The starting design is a 70-residue minibinder set against dihydrofolate reductase from Leptotrichiaceae. Every structure and outcome here is a computational prediction, and none comes from an experiment.

Target sequence: MLKIIVATGKNREIGKDNKLLWHLPEDLKHFKNLTKNSTVIMGYNTYLSIGRPLPNRKNIVICDKDIEIEGVIIYNDLKKCLSENTDAYIIGGQSIYEQTLDYVSELHISYIDKAYEDADTYFPEYEDKFKLKYSEKKTGFEYRVYEKME

Starting binder: MDAFMRRYRRLARRAPNPPPYMESLMERFRELYREYQHALRRGSSHHRIEELRREILAVLENMEILLFGL

Backbone model:
């Protein structure tokens, strides 16, 4: 099953200048708990923002460059990556979310009820394609699981 | 040097060339710590001081998670 995991502001904000807009340790713990011992798929800019492979996970980075990174599997073809890795979390950024939205079965959203007017990257609109399945209030965010509509 | 700054310096030493996510946390710590020191010096309310302490602790915990806990 392919899933997206993302934290967004009120207007689907996800970042500015390759940095996070919020500092929520409970969201990072939540992220780790959901993705631990699984495969994670990310764009190159997201990898650079994290600065290292995530431990205890199979790390895949989508990148057009002919490069090698220790602890990371590189794909230059996103569709090939998704066909070969059918059980994974897509963890960003904006371009990767946009290209994968039609392929995922679930969205795992950490909803932060604040507007961030300085944001320069956004999660795509999704409410016409996904329905809310589950929600749970956490410290600093609401955890929402959306399921793809048939 | 108090416990917050001591903990911060220990964590920051592990990231001498911080990637963007860590850099963001370091910037936020410096802002909050400056406000906290000012609030203590001014004798700000207990509520305001506790709020700043919680925010500082959250940033420090985020730094630890990003370095060791992900």
């Amino acid at each position: 099953m392919l899933k997206i995991i993302v934290a967004t502001g009120k207007n689907r904000e996800i970042g500015k200048d390759n940095k996070l807009l919020w500092h929520l340790p409970e969201d990072l713990k939540h992220f780790k708990n959901l993705t631990k011992n699984s495969t994670v798929i990310m764009g190159y800019n997201t990898y650079l923002s994290i600065g290292r492979p995530l431990p205890n996970r199979k790390n895949i980075v989508i990148c057009d460059k002919d490069i090698e990174i220790e602890g990371v599997i590189i794909y230059n073809d996103l569709k090939k990556c998704l066909s070969e890795n059918t059980d994974a979390y897509i963890i960003g950024g904006q371009s990767i979310y946009e290209q994968t939205l039609d392929y995922v079965s679930e969205l795992h959203i950490s909803y932060i009820d604040k507007a961030y007017e300085d944001a320069d990257t956004y999660f795509p609109e999704y409410e016409d394609k996904f329905k809310l399945k589950y929600s749970e209030k956490k410290t600093g965010f609401e955890y929402r699981v959306y399921e793809k509509m048939e | 040097m108090d416990a917050f700054m001591r903990r911060y310096r220990r964590l920051a030493r592990r990231a001498p060339n911080p990637p963007p996510y860590m850099e963001s946390l370091m910037e936020r710590f410096r802002e909050l710590y400056r406000e906290y020191q000012h609030a203590l010096r001014r004798g700000s309310s207990h509520h305001r001081i506790e709020e700043l302490r919680r925010e500082i602790l959250a940033v420090l915990e985020n730094m630890e998670i990003l370095l060791f806990g992900l």

The binder rests on the target along two stretches. In the first, its loop residue Pro19 and its second helix lie against target residues Asn18 to Leu20, His23 and Ser49 to Gly51. In the second, its third helix crosses the target's His23, Pro25, Leu28 and Lys29, and the backbone near its end hydrogen-bonds to the target's Lys32, Arg52 and Arg57. Each round makes one swap in the parent, the best binder so far.

## Round 1: Ile65Lys

Ile65, in the binder's third helix, rests against the target's Pro25, Leu28 and Lys29. What does Ile65Lys do to binding?

Predicted binding becomes far weaker, and the parent stays. The variant cannot be placed reliably on the target. A likely reason is that lysine brings a charge into a nonpolar contact, beside the target's already positive Lys29.

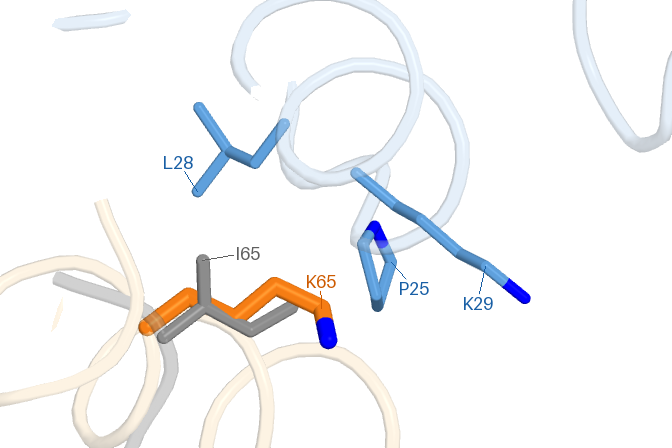
Ile65Lys, with the old side chain gray, the new one orange, and target Pro25, Leu28 and Lys29 blue. Each close-up shows one of several predicted models, with close polar atoms joined by dashes; some don't hold up in repeat predictions, and the text doesn't count them.

## Round 2: Pro19His

The binder's loop residue Pro19 touches the target's Ile50 and Gly51. Is Pro19His an improvement?

No, it is a large predicted regression and is dropped. No dependable bound arrangement emerges, so there are no new contacts to explain the loss. The polar histidine ring may suit this nonpolar spot poorly.

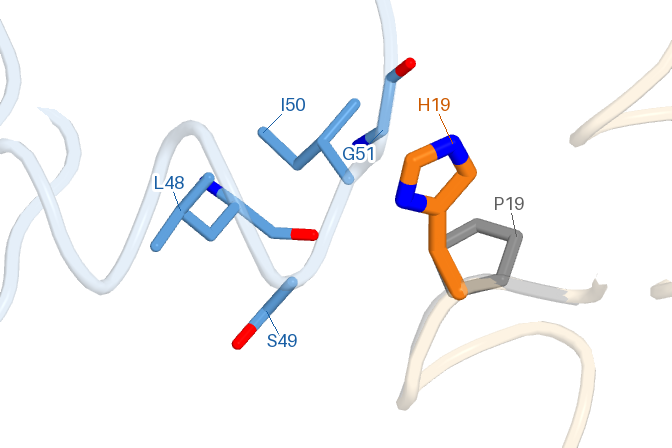
Pro19His with target Leu48, Ser49, Ile50 and Gly51.

## Round 3: Leu70Phe

Leu70, at the binder's tip, leans on target Leu54 and hydrogen-bonds through its backbone to target Arg57. Which binds more strongly, Leu70Phe or the parent?

Neither; they look equivalent in prediction, so leucine stays. Phenylalanine keeps both contacts and reaches the target's Leu28, Phe31 and Ile50, while binder Asn62 also meets that Leu28. The contacts do not explain why the extra packing brings no gain.

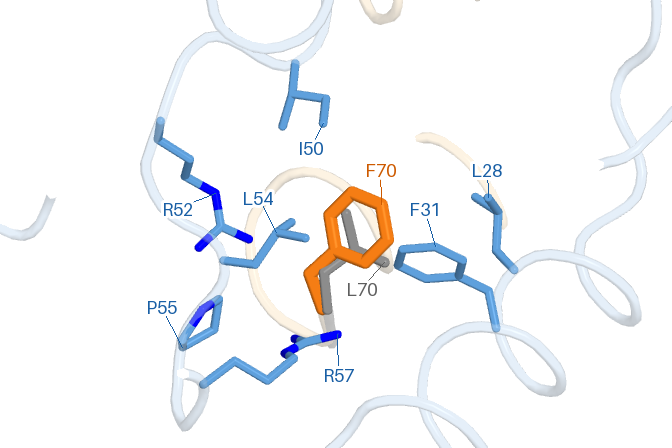
Leu70Phe with target Leu28, Phe31, Ile50, Arg52, Leu54, Pro55 and Arg57.

## Round 4: Asn62Val

Asn62, in the binder's third helix, touches the target's His23 and Pro25 and hydrogen-bonds to that histidine's backbone. How does Asn62Val affect binding?

Predicted binding becomes far stronger, and this variant is the new parent. Valine gives up the hydrogen bond, keeps both neighbours and adds target Leu28. Elsewhere, binder Pro20 gains target Leu48, and binder Ala58 leaves target Pro25. A compact hydrophobic side chain probably suits this largely nonpolar patch better than an amide, which is costly to strip of water.

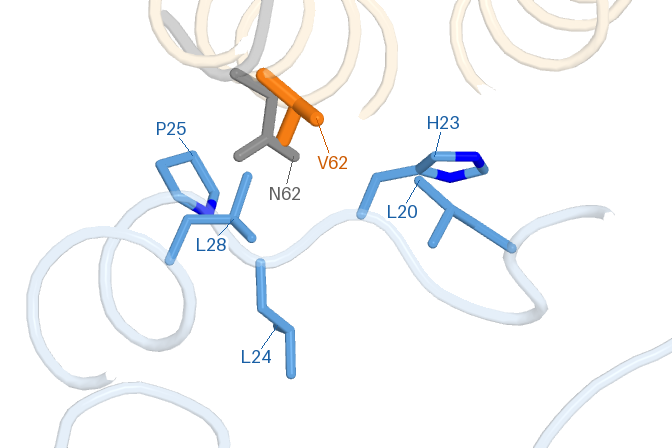
Asn62Val with target Leu20, His23, Leu24, Pro25 and Leu28.

## Round 5: Glu27Asn

Glu27, in the binder's second helix, forms a salt bridge with target Lys19. Does Glu27Asn improve binding?

No; predicted binding is neither better nor worse, and glutamate stays. Asparagine makes no lasting contact with the target. The bridge seems to contribute little, perhaps because water competes for both charges.

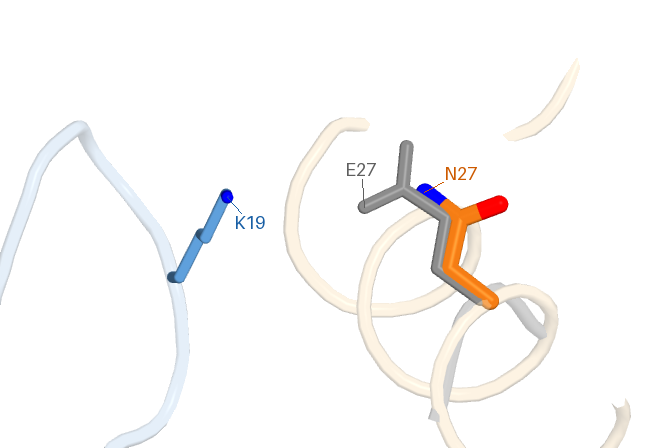
Glu27Asn with target Lys19.

## Round 6: Glu61Ser

In the binder's third helix, Glu61 touches target Pro25 and pairs with target Lys29, but lies near the like charge of target Glu26. Which ranks higher, Glu61Ser or the parent?

Their computed binding is about equal, so the parent stands. Serine keeps only the proline contact. Losing an attraction and a repulsion together may roughly cancel out.

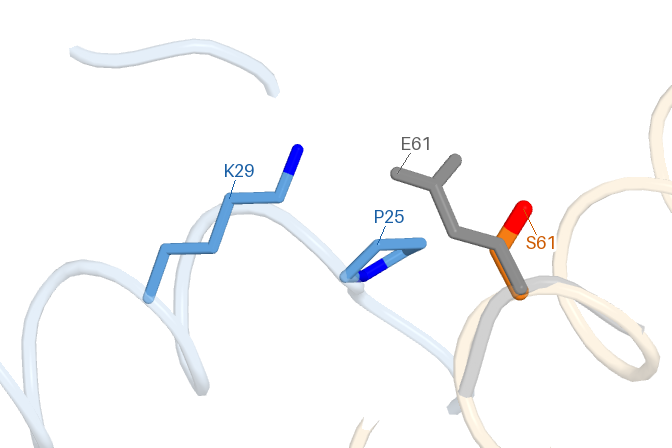
Glu61Ser with target Pro25 and Lys29.

## Round 7: Tyr21Arg

Tyr21, in the binder's second helix, nestles among the target's Asn18, Lys19, Leu20, Ser49 and Ile50, sharing a backbone-to-backbone hydrogen bond with that serine. What consequence does Tyr21Arg have?

Modelled binding becomes weaker, and tyrosine stays. Arginine keeps the backbone bond and adds another hydrogen bond to target Ser49, but loses target Asn18 and Lys19. The aromatic ring probably fills this space better than a flexible chain that brings positive charge near a lysine.

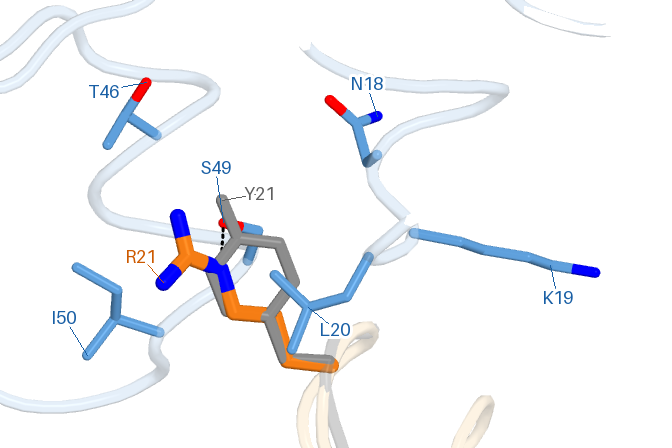
Tyr21Arg with target Asn18, Lys19, Leu20, Thr46, Ser49 and Ile50.

## Round 8: Leu67Met

Leu67, in the binder's third helix, only grazes target Arg52. Is Leu67Met a step forward?

No; predicted binding holds level, and the swap is set aside. Methionine brushes the same arginine, and binder Ala58 regains target Pro25. With so little contact, this side chain probably has little influence.

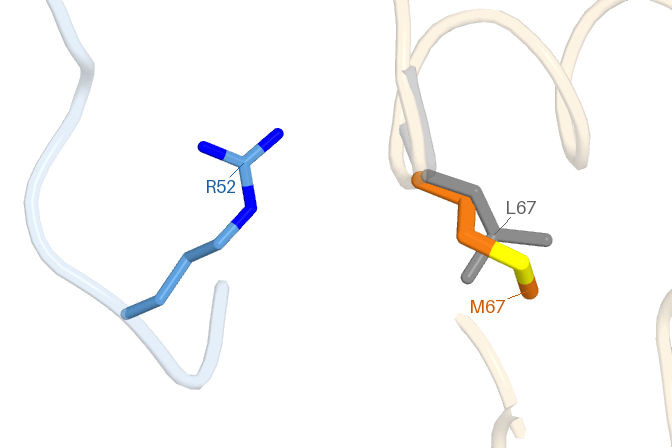
Leu67Met with target Arg52.

## Round 9: Pro19Phe

Pro19 sits in the binder's loop against target Ile50 and Gly51. Which binds more tightly, Pro19Phe or the parent?

Neither is predicted to have the edge, so proline remains. Phenylalanine touches the same two residues. That so large a ring is tolerated suggests that size alone was not the trouble with histidine, though that swap had a different parent.

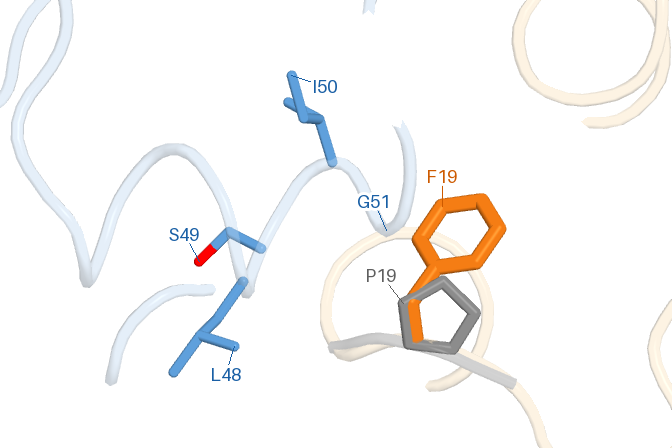
Pro19Phe with target Leu48, Ser49, Ile50 and Gly51.

## Round 10: Leu25Ser

Leu25, in the binder's second helix, lies against the target's Leu20 and His23. What happens to binding with Leu25Ser?

Predicted binding becomes stronger, and the swap joins Asn62Val in a new parent. Serine hydrogen-bonds to target His23. Nearby, binder Ser24 gains a hydrogen bond to the backbone of target Leu20, and binder Glu23 gains packing and a salt bridge with target Lys19, while binder Pro20 loses target Leu48. The smaller, polar side chain may let the helix settle where these bonds can form.

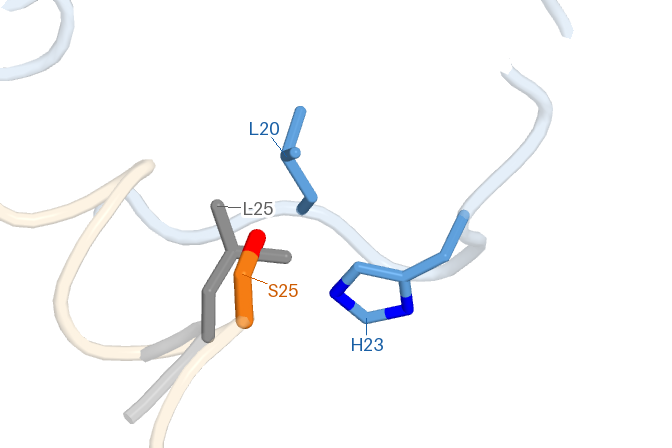
Leu25Ser with target Leu20 and His23.

## Round 11: Gly69Trp

Gly69, at the end of the binder's third helix, hydrogen-bonds through its backbone to target Lys32. Does Gly69Trp make a better binder?

No; computed binding is much the same, and glycine stays. Tryptophan keeps the bond without adding contacts of its own, although binder Leu70 now reaches target Leu28 and Phe31. The position appears to act through its backbone.

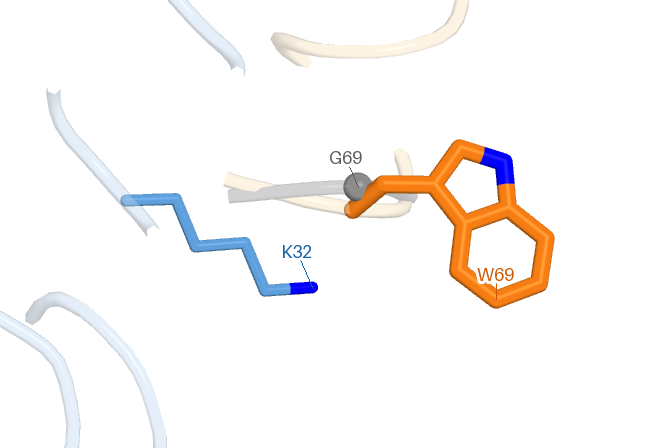
Gly69Trp with target Lys32.

## Round 12: Leu70Phe

The binder's terminal Leu70 still touches target Leu54, with its backbone bonded to target Arg57. How does Leu70Phe rank against a parent that now carries Val62 and Ser25?

The two are predicted to bind alike, and the parent is kept. The ring again preserves both contacts and adds target Leu28, Phe31 and Ile50. Leucine may already supply what packing is useful here.

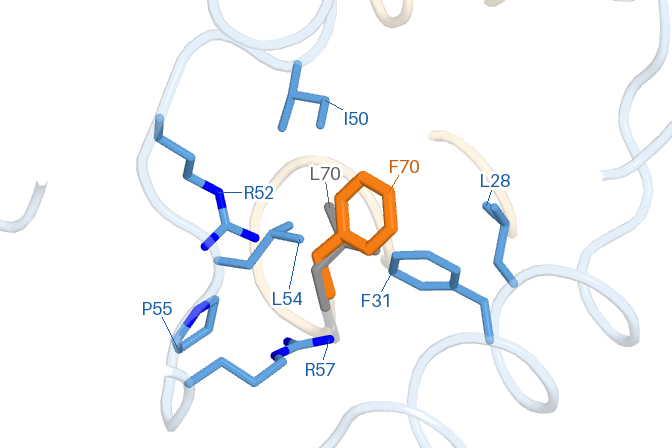
Leu70Phe with target Leu28, Phe31, Ile50, Arg52, Leu54, Pro55 and Arg57.

## Round 13: Phe68Asp

Phe68, in the binder's third helix, makes only glancing contact with target Arg52. What effect does Phe68Asp have?

Predicted binding is essentially unchanged, so phenylalanine stays. The backbones of binder Asp68 and Leu67 now bond to that arginine in place of binder Leu66. Binder Leu70 trades target Leu54 for Leu28 and Phe31, and binder Val62 loses target Leu24. These gains and losses may offset one another.

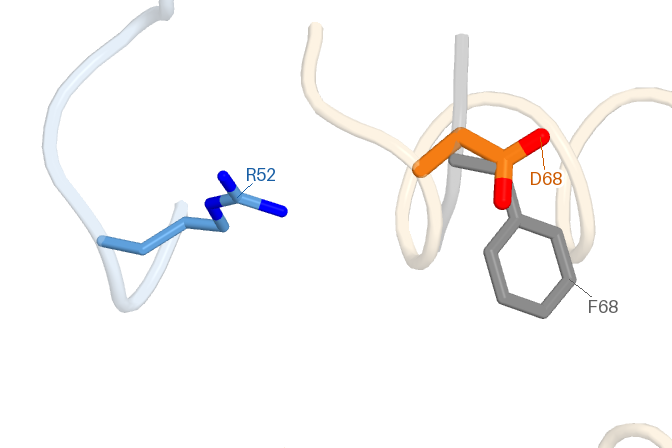
Phe68Asp with target Arg52.

## Round 14: Glu61Gln

The binder's third-helix Glu61 rests on target Pro25, attracted by target Lys29 and repelled by target Glu26. Is Glu61Gln an improvement?

No; modelled binding neither rises nor falls, and glutamate remains. Like serine, glutamine retains just the proline contact. Both neutral replacements suggest that the charge here brings little net benefit.

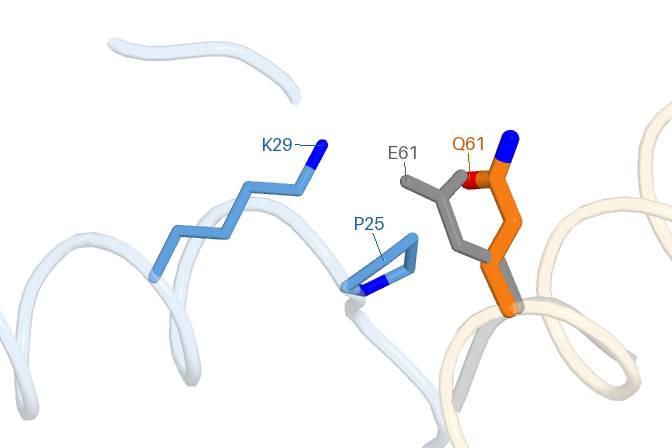
Glu61Gln with target Pro25 and Lys29.

## Round 15: Pro20Tyr

Pro20 opens the binder's second helix, touching target Asn18 and Ser49. Which is the stronger binder, Pro20Tyr or the parent?

Neither, by prediction, so the parent carries on. Tyrosine keeps both contacts and adds target Leu48. That extra packing may be too peripheral to matter.

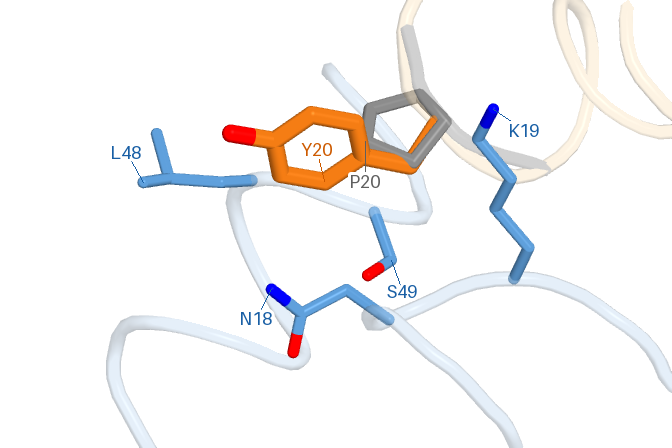
Pro20Tyr with target Asn18, Lys19, Leu48 and Ser49.

## Round 16: Ser24Asn

Ser24, in the binder's second helix, touches target Lys19 and hydrogen-bonds to the backbone of target Leu20. What does Ser24Asn mean for binding?

Expected binding stays about the same, and serine is retained. Asparagine makes both contacts too, which may be why it is tolerated even though binder Pro20 loses target Asn18 and binder Glu23 loses its packing and salt bridge with target Lys19.

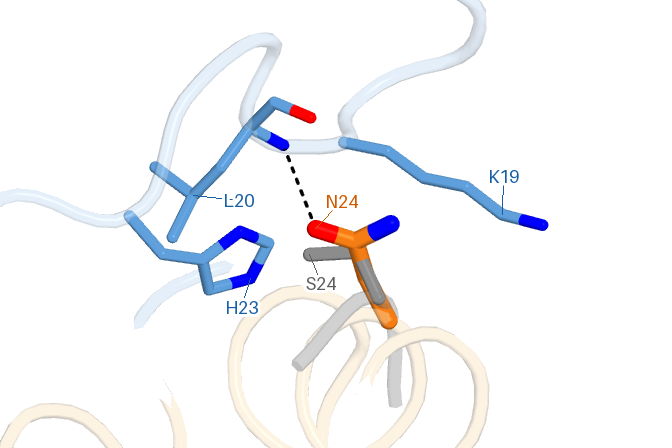
Ser24Asn with target Lys19, Leu20 and His23.

## Round 17: Pro19Ile

The binder's loop meets target Ile50 and Gly51 through Pro19. Does Pro19Ile improve on the parent?

No, it is a predicted regression and is discarded. Isoleucine touches the same pair, so the contacts do not explain the loss. Since phenylalanine is tolerated, shape may matter: isoleucine branches close to the backbone and could fit this loop awkwardly.

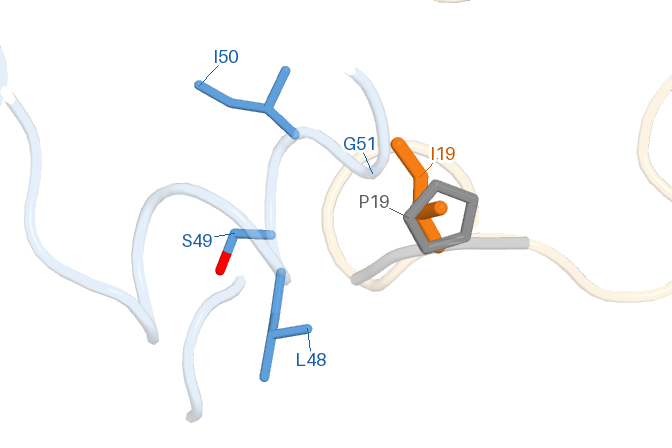
Pro19Ile with target Leu48, Ser49, Ile50 and Gly51.

## Round 18: Leu67Glu

Leu67 of the binder's third helix lies just within reach of target Arg52. Which binds more strongly, Leu67Glu or the parent?

The predictions put them level, and leucine stays. Glutamate hydrogen-bonds to the arginine through its backbone, and binder Leu70 adds target Leu28 and Phe31. No salt bridge appears, so the new charge probably goes unused.

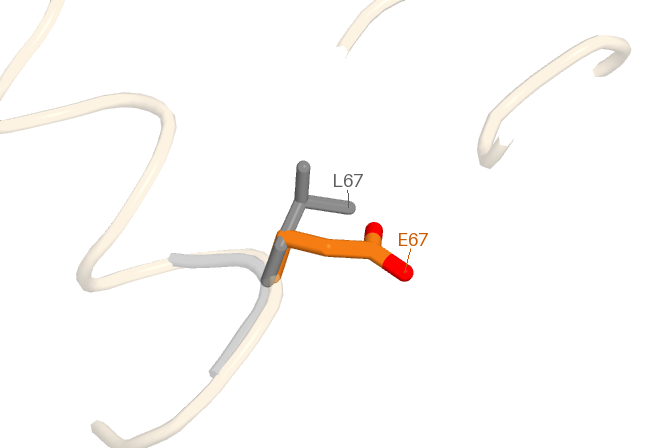
Leu67Glu, with no target residue near enough to be drawn.

## Round 19: Leu67Asp

Binder Leu67 still only skims target Arg52 from the third helix. What follows from Leu67Asp?

Predicted binding is about unchanged, and the parent stands. The backbones of binder Asp67 and Phe68 take over bonding to the arginine from binder Leu66, while binder Leu70 exchanges target Leu54 for Leu28 and Phe31. With methionine and both acids tolerated, the side chain here seems to matter little.

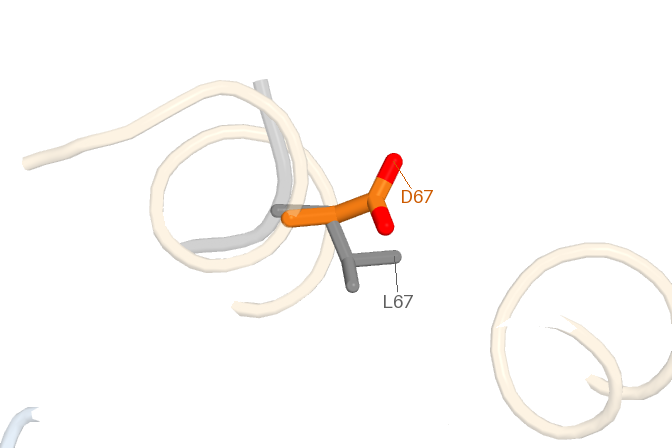
Leu67Asp, with no target residue near enough to be drawn.

## The resulting design

The best design overall carries Asn62Val and Leu25Ser. It is predicted to bind far better than the starting design, and its interface is modelled with confidence.

Final binder: MDAFMRRYRRLARRAPNPPPYMESSMERFRELYREYQHALRRGSSHHRIEELRREILAVLEVMEILLFGL

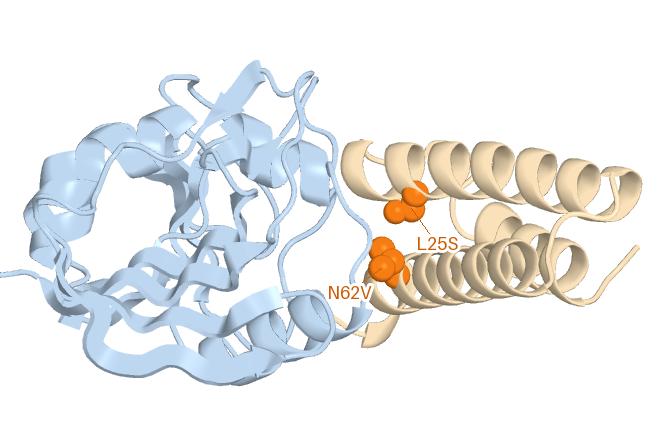
The whole final complex, with the target pale blue, the binder pale orange, and the side chains from Leu25Ser and Asn62Val as orange spheres.

## What this target wants

The predictions favor hydrophobic side chains against the target's Pro25 and Leu28, supplied by binder Val62 and Ile65. On the binder's second helix, they favor tyrosine over arginine at 21, between the target's Leu20 and Ile50, and a small hydrogen-bonding serine at 25, facing target His23. At binder position 19, proline and phenylalanine serve about equally.

The binder's end holds the target's Lys32, Arg52 and Arg57 through backbone bonds, and neither the larger side chains nor the acids tried across binder positions 67 to 70 improve predicted binding. Binder positions 20 and 24 tolerate the swaps tried, and the salt bridge from either binder Glu27 or Glu61 can go at little computed cost.

The binder residues that the predictions argue against are lysine at 65 and histidine at 19 above all, followed by arginine at 21 and isoleucine at 19.